Substitutions in a minibinder against a halobacterial translational repressor

The target is the cytotoxic translational repressor of a toxin-antitoxin stability system from Halobacteria.

Target sequence: MAHEVVLTETLVETLEQFETDDAERIINKLEDIGDFPDHFLDRLKNHPGYKLRVGDFRVLIDWDKDNEVIYAIDAFERKKEYRELGKYREVWGSWRDDE

Starting binder sequence: MEAEVLRQGERAYRKMVEKYAEAKRRGGEMPAFVLAARAKQTMRRLRRAYRRLAAQPDPDPELLRKLADLLGKVQEVYRRARVLLERERARRAQ

Predicted complex (target, then binder):
């Protein structure tokens, strides 16, 4: 079951600051997950989103199951996950209208 | 609705044109690579919308034409981003 994967403007801006190899690994992984989202995406605790693991990085995901769309919102090192998740709690889903 | 995909694609295209100019000014592989990835994703959305509309009975010919036109524009952004990326990779190898 193929989901569309949307690279949000915020994710794009974040990845432009990453080392090339790391950004390539993240984007290539995102291109692969649409066929098997259940396999790759882990639900976040106490947060409406999901995460995708890519090596030492995590990608914050808004998985719109009803429309079969996966929004990739931001990426960060795994050790910063707790801090970074707080940024999106009050604006969760806002990218769906613009992206 | 395919009309909504057209509007979203038009907004994305305008941002891509801005990002292409920025990638040329900044240089480096990363801006070109990310732009190409965004263009590729948008082409997929537009192509799917076109096919869905074309499969309906009596599809709106103006909407089909607009989707095809926009798809062509985004394909050109993708091509230019790929050329830019290849140039940056060649510079790095020297």
């Amino acid at each position: 079951m193929a989901h569309e994967v949307v690279l949000t403007e915020t994710l794009v801006e974040t990845l432009e600051q990453f080392e090339t190899d790391d950004a390539e690994r993240i984007i290539n992984k995102l291109e692969d997950i649409g066929d098997f989202p259940d396999h790759f995406l882990d639900r976040l605790k106490n947060h409406p989103g999901y995460k995708l693991r890519v090596g030492d990085f995590r990608v914050l995901i808004d998985w719109d199951k009803d429309n079969e769309v996966i929004y990739a919102i931001d990426a960060f090192e795994r050790k910063k996950e707790y801090r970074e998740l707080g940024k999106y709690r009050e604006v969760w889903g806002s990218w769906r209208d613009d992206e | 609705m395919e009309a909504e995909v057209l509007r979203q694609g038009e907004r994305a295209y305008r941002k891509m044109v801005e990002k292409y100019a920025e990638a040329k000014r900044r240089g480096g592989e990363m801006p070109a690579f990310v732009l190409a990835a965004r263009a590729k994703q948008t082409m997929r959305r537009l192509r799917r919308a076109y096919r869905r509309l074309a499969a309906q009975p009596d599809p709106d010919p103006e909407l089909l034409r607009k989707l095809a036109d926009l798809l062509g524009k985004v394909q050109e952004v993708y091509r230019r981003a790929r050329v830019l990326l290849e140039r940056e990779r060649a510079r790095r190898a020297q």

However plausible they seem, the structures and binding effects described here are computed predictions, not measurements.

Q: What happens when the binder's Met30 is changed to Tyr?

A: Predicted binding is weaker, so the starting design remains the reference, the best design so far. Met30, in the binder's second helix, rests against target Glu16, Thr20 and Ala23. The tyrosine variant cannot be placed reliably on the target. A rigid ring may fit this spot less well than a flexible chain.

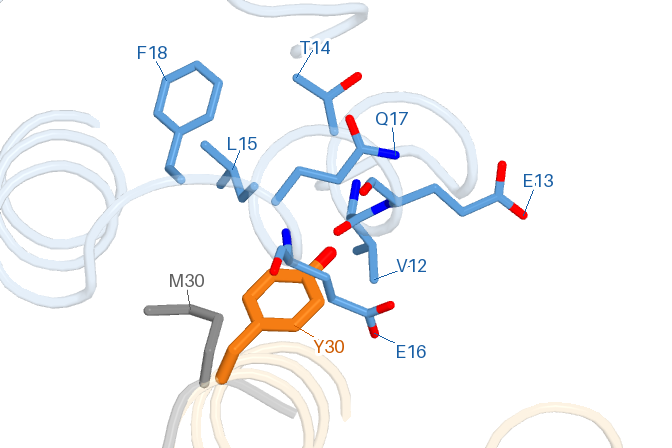
Met30 to Tyr, overlaid on the reference pose near target Val12, Leu15 and Glu16, with the old side chain gray, the new one orange and target residues blue. The close-ups each come from a single predicted structure, whose polar contacts are dashed; the text counts only contacts that most of the models share.

Q: How does the binder fare with Lys19 to Glu and Glu29 to Leu together?

A: The pair is predicted to be deleterious and is dropped. Lys19, in the first helix, forms a salt bridge with target Glu16, while binder Glu29 sits near the like-charged target Glu24. Putting an acid opposite Glu16 may cost more than relieving that repulsion gains, but the variant has no dependable pose, and neither substitution is tested alone.

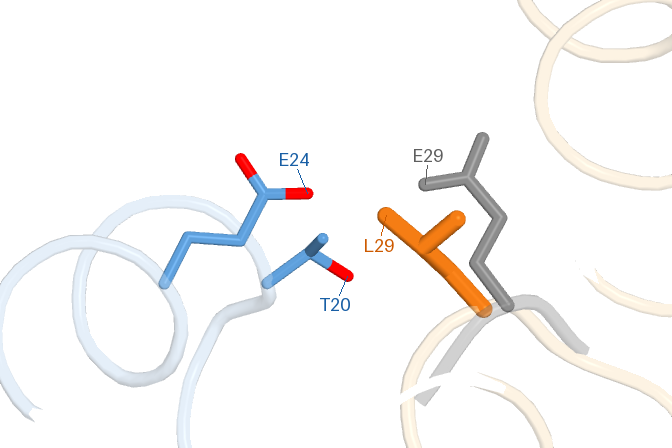
Glu29 to Leu, overlaid on the reference pose beside target Thr20 and Glu24.

Q: What does Gln41 to Phe do in the binder's second helix?

A: Predicted binding is much stronger, and this variant becomes the reference. Glutamine lies against target Val6, whereas phenylalanine reaches target Val5, Leu7, Leu30 and Glu31. The likely benefit is that a broad nonpolar ring shields this largely hydrophobic patch from water. Binder Val34 also gains contact with target Leu15 and Glu16, although binder Lys15 loses its salt bridge to target Glu9.

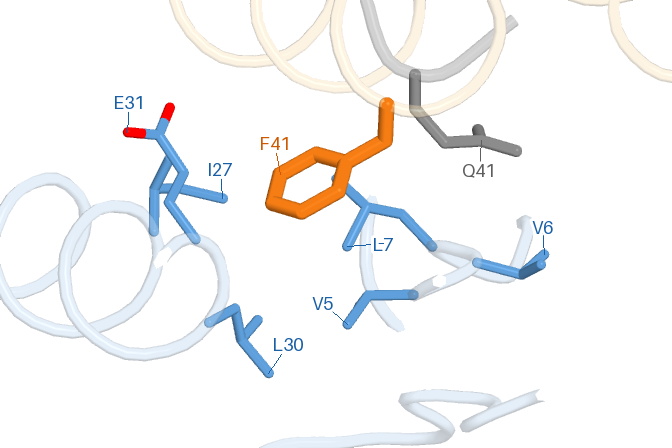
Gln41 to Phe among target Val5, Val6, Leu7, Leu30 and Glu31.

Q: One turn along that helix, what is the effect of Arg44 to His?

A: It weakens predicted binding and is not kept. Arg44 only grazes target Glu4 and Glu31. Histidine settles against target Val6, Val69 and Tyr71 and hydrogen bonds to the tyrosine, but the binder shifts. Its Gln8 loses a hydrogen bond to the backbone of target Arg96, its Lys19 parts from target Glu16, and its Val34 leaves target Leu15. These losses seem to outweigh the local gain.

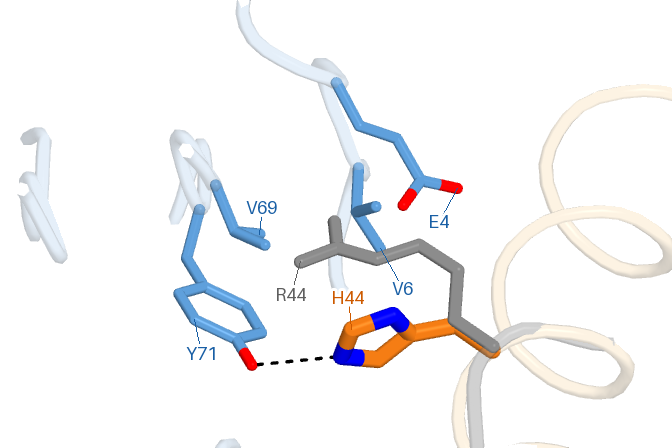
Arg44 to His near target Val6, Val69 and Tyr71, with the earlier binder overlaid on the new pose.

Q: What if the binder takes both Gln8 to Glu and Phe41 to Gln?

A: Predicted binding is far weaker, and the reference stands. In the reference, Gln8 hydrogen bonds to target Tyr71 and the Arg96 backbone and touches target Glu99, while binder Phe41 covers the hydrophobic patch. No convincing complex emerges for the variant. Undoing the large gain from phenylalanine probably explains much of this, and an acid near Glu99 might add to it.

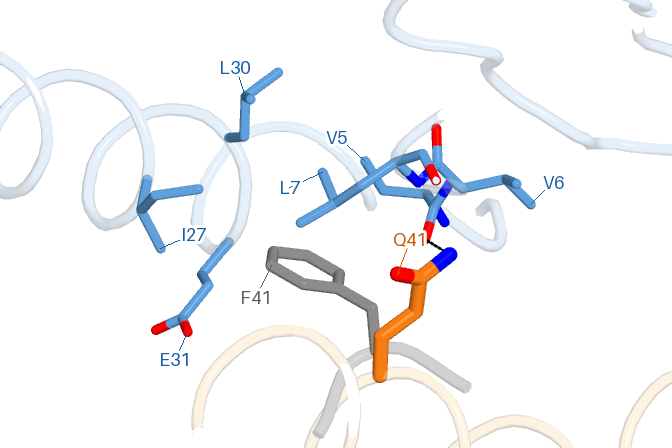
Phe41 to Gln beside target Val5, Leu7, Leu30 and Glu31.

Q: How do Phe33 to Lys and Arg89 to Trp affect the binder?

A: Together they are predicted to be strongly deleterious, and neither is retained. Phe33 lies against target Glu24 and Ile27, and Arg89, from the binder's third helix, forms a salt bridge with that same glutamate. The step thus alters both partners of Glu24 at once. The variant's placement is too uncertain to show which change matters more.

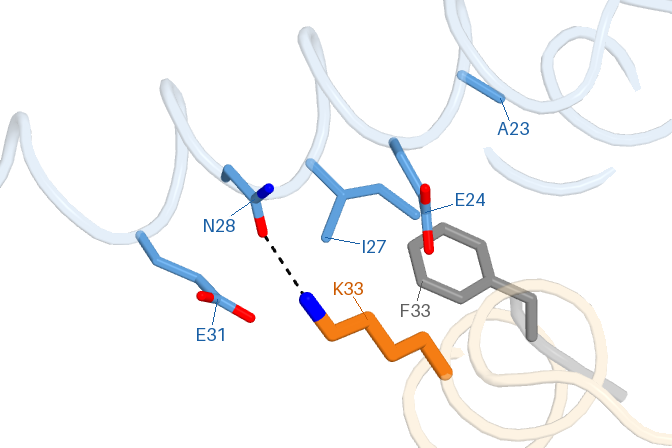
Phe33 to Lys near target Ala23, Glu24 and Ile27.

Q: What comes of the binder's Phe41 to Asn on its own?

A: Predicted binding falls sharply, so Phe41 stays. Asparagine hydrogen bonds to the backbone of target Leu7, but the ring's packing is gone and the binder adopts a different pose. A small polar side chain appears to be a poor replacement for nonpolar surface here, even when it finds a partner.

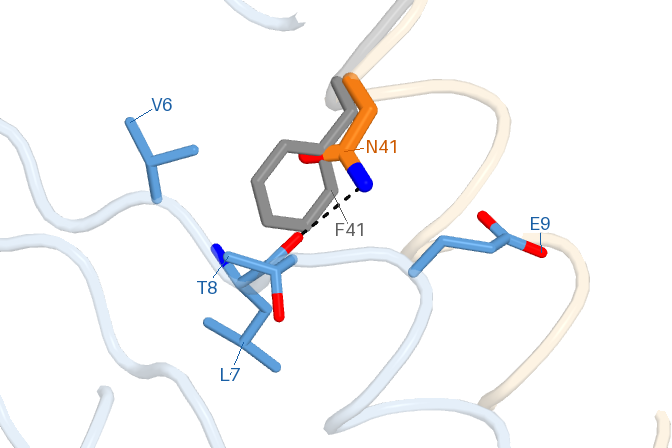
Phe41 to Asn near target Val6, Leu7 and Thr8, with the earlier binder overlaid on the new pose.

Q: How does the binder respond to Phe33 to Trp?

A: This substitution is predicted to be deleterious and is set aside. Tryptophan keeps the contacts with target Glu24 and Ile27 and adds Ala23, while binder Lys15 gains a salt bridge to target Glu99. These seemingly favorable contacts do not explain the result.

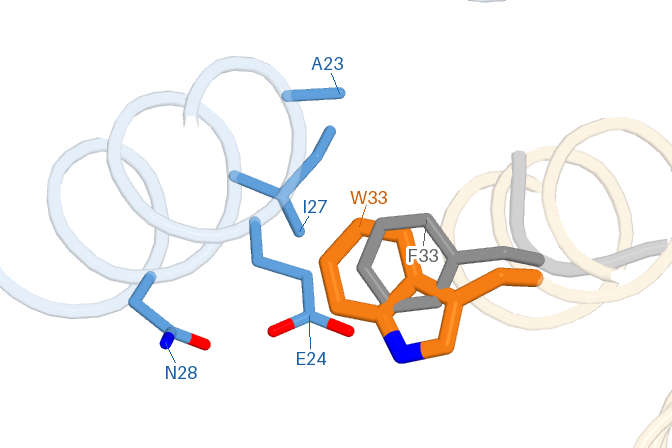
Phe33 to Trp beside target Ala23, Glu24 and Ile27.

Q: And Arg38 to Trp, also in the binder's second helix?

A: Predicted binding is stronger, and Trp38 joins Phe41 in the reference. Arginine forms salt bridges with target Glu9 and Glu99 and touches Val12. Tryptophan gives up those bridges, lies across target Leu7, Glu9 and Val12, and hydrogen bonds to the Leu7 backbone. It plausibly extends the buried surface next to binder Phe41, which can be worth more than charge pairs competing with water. Binder Lys19 also gains a salt bridge to target Glu13, though binder Arg48 and Arg89 lose bridges to target Glu68 and Glu24, respectively.

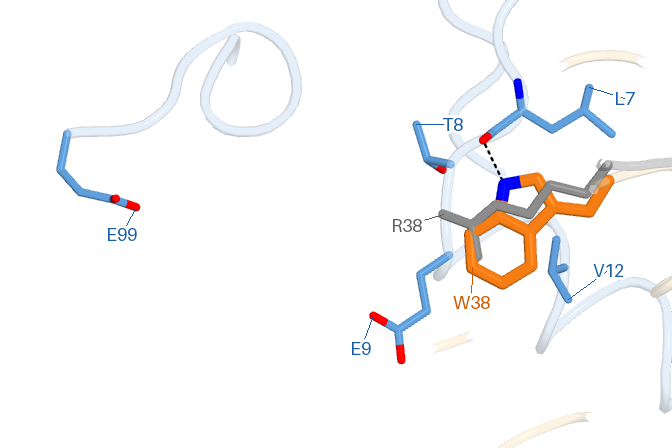
Arg38 to Trp among target Leu7, Glu9, Val12 and Glu99.

Q: What follows from Glu4 to His with Arg45 to Asp in the binder?

A: The variant has weaker predicted binding and is dropped. Histidine removes an acid from beside target Asp97 but finds no lasting contact. Aspartate still touches the target's own Glu4 but loses arginine's salt bridge to it, and binder Gln8 loses its hydrogen bonds. The charge reversal is a reasonable suspect, though this step does not isolate it.

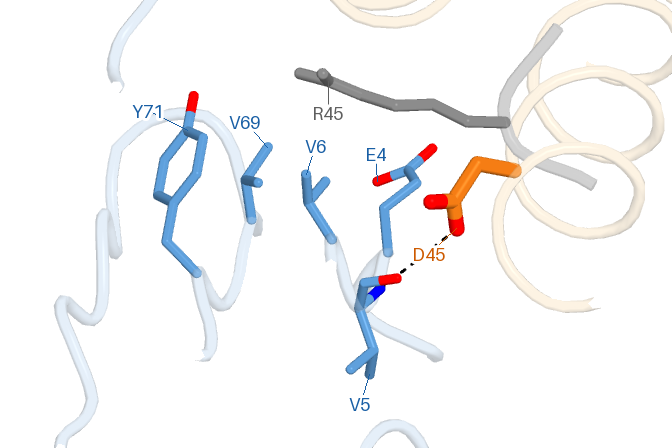
Arg45 to Asp near target Glu4, Val6 and Tyr71.

Q: What happens when the binder combines Met30 to Trp with Trp38 to Val?

A: The combination is predicted to be highly deleterious, leaving the reference unchanged. Trp30 keeps methionine's contacts and adds target Leu15. Binder Val38, however, reaches only target Val12, losing the packing on Leu7 and Glu9 and the backbone hydrogen bond. Valine is probably too short for this site, but the bulk at binder position 30 may also contribute.

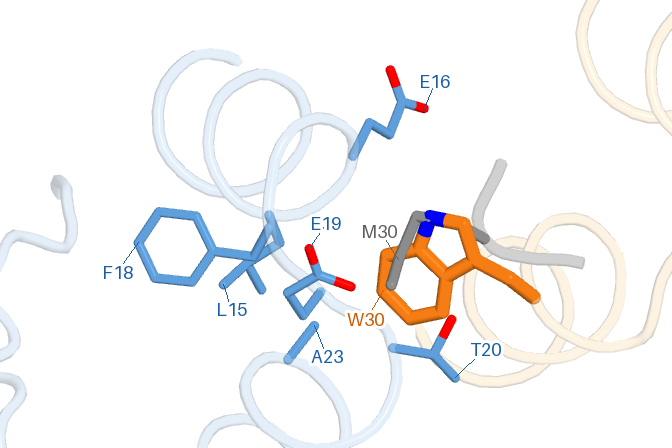
Met30 to Trp beside target Leu15, Glu16, Thr20 and Ala23.

Q: What is the effect of Phe41 to Ile in the binder?

A: Predicted binding is much weaker, and phenylalanine is retained. Isoleucine still touches target Leu7 and Glu31 but misses Val5 and Leu30, and binder Lys40 loses its salt bridge to target Glu31. Being hydrophobic is apparently not enough: the patch seems to need the reach and flat shape of the ring.

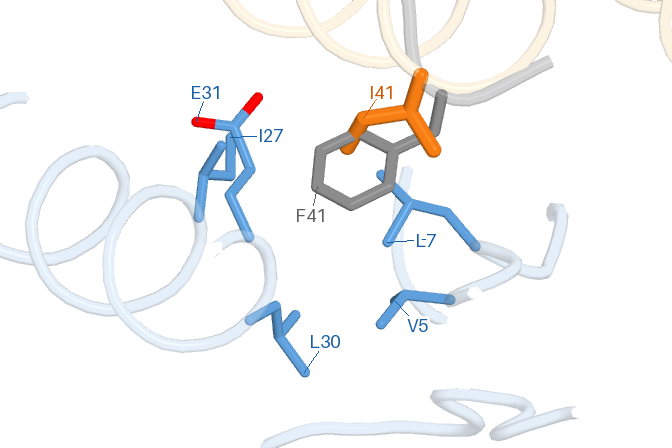
Phe41 to Ile among target Val5, Leu7, Leu30 and Glu31.

Q: In the binder's first helix, what does Arg11 to Asn do?

A: It is predicted to be neutral and is not carried forward. Arg11 has no persistent partner on the target. Asparagine touches Asp98 in the target's C-terminal tail, and binder Arg48 regains its salt bridge to target Glu68, but these additions seem to count for little.

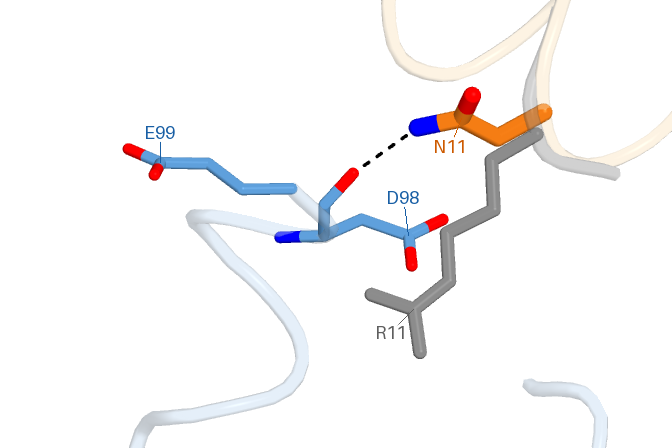
Arg11 to Asn near target Asp98 and Glu99.

Q: How does the binder fare with Phe33 to Arg?

A: Predicted binding is about the same, so the reference keeps Phe33. Arginine preserves the packing against target Glu24 and Ile27, presumably through its long carbon stem, and adds a salt bridge to Glu24, as does binder Arg89. Meanwhile binder Lys19 and Arg26 lose bridges to target Glu13 and Glu16, respectively. Gains and losses may simply cancel.

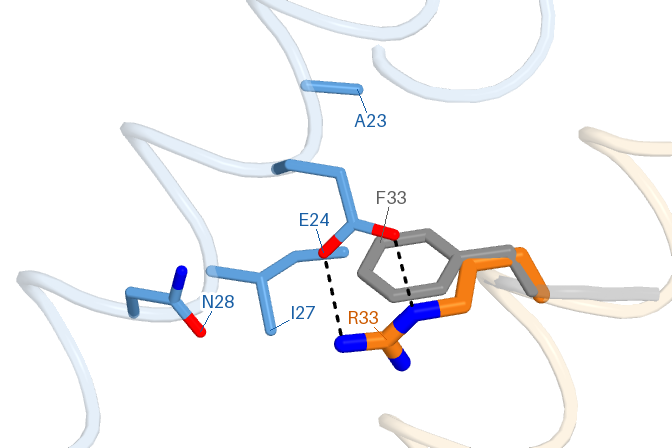
Phe33 to Arg beside target Glu24, Ile27 and Asn28.

Q: What about the binder's Arg7 to His?

A: The predicted effect is neutral, and the reference stands. Arg7, in the first helix, only brushes target Asp98, and histidine makes no sustained contact, so there appears to be little at stake in the exchange.

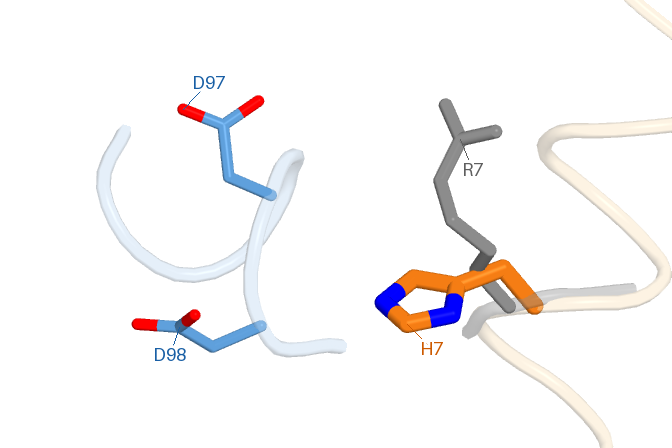
Arg7 to His near target Asp97 and Asp98.

Q: What do Glu4 to Arg and Arg11 to Phe do together in that helix?

A: They are predicted to be beneficial, and both enter the reference. Where binder Glu4 sits near the like-charged target Asp97, arginine forms a salt bridge with target Asp64 and a hydrogen bond with Tyr71, despite approaching the target's positive Arg96. Binder Phe11 lies against target Asp98 and Glu99, and binder Arg14 gains a hydrogen bond to the Glu99 backbone. Better charge matching and added packing on the tail could both help, so neither substitution can claim the credit alone.

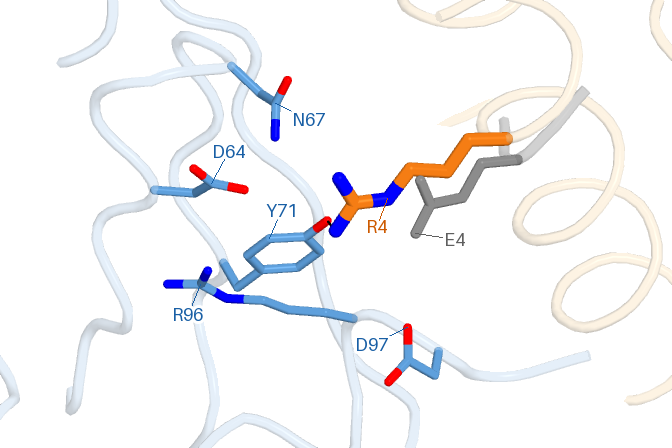
Glu4 to Arg among target Asp64, Tyr71, Arg96 and Asp97.

Q: How does the binder respond to Lys15 to Tyr with Trp38 to Arg?

A: Predicted binding is far weaker, and the pair is discarded. Tyrosine keeps lysine's contact with target Glu9 and adds a hydrogen bond to Glu13, while binder Lys19 loses its salt bridge to that residue. Arginine retains the contacts with target Leu7 and Val12, including the backbone hydrogen bond, but no longer lies against Glu9. The earlier single substitution favors tryptophan over arginine here, so its removal probably contributes, though it may not explain the whole drop.

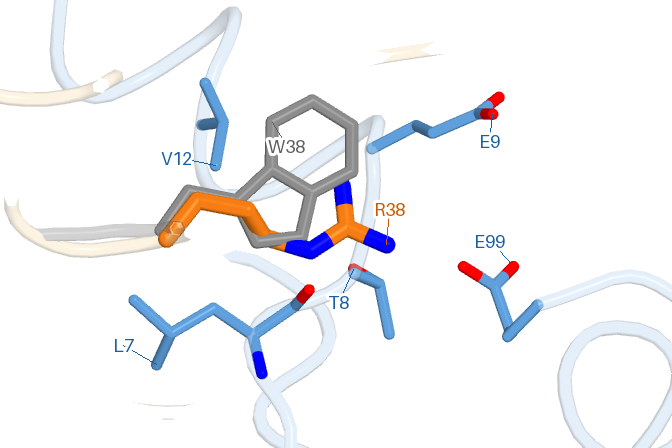
Trp38 to Arg beside target Leu7, Glu9 and Val12.

The best design overall carries Glu4 to Arg, Arg11 to Phe, Arg38 to Trp and Gln41 to Phe. Its predicted binding is much stronger than that of the starting design, and its interface is modelled with confidence.

Final binder sequence: MEARVLRQGEFAYRKMVEKYAEAKRRGGEMPAFVLAAWAKFTMRRLRRAYRRLAAQPDPDPELLRKLADLLGKVQEVYRRARVLLERERARRAQ

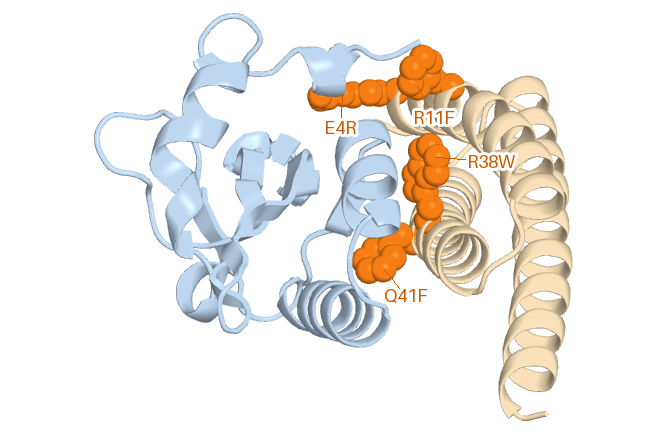
The whole final complex, with the target pale blue, the binder pale orange and the side chains that differ from the start as orange spheres.

Against this target, the predictions favor an aromatic center on the binder's second helix. Phe41 has the clearest support, spanning target Val5, Leu7, Leu30 and Glu31, and binder Trp38 adds packing and a backbone hydrogen bond beside it. Binder Met30, Phe33, Val34 and Ala37 continue the nonpolar surface along the target's helices, with arginine tolerated at position 33.

Around that center, they favor positive side chains facing the target's many acids, as at binder positions 4, 19, 26, 40, 44 and 45. In the first helix, Arg4 and Phe11 are favored as a pair, alongside the hydrogen bonds of Gln8. The predictions argue against smaller or polar residues at binder position 41, tyrosine at 30, tryptophan at 33 and histidine at 44. Less certainly, because the evidence comes from paired substitutions, they also argue against a short side chain at 38 and acids at 8, 19 or 45.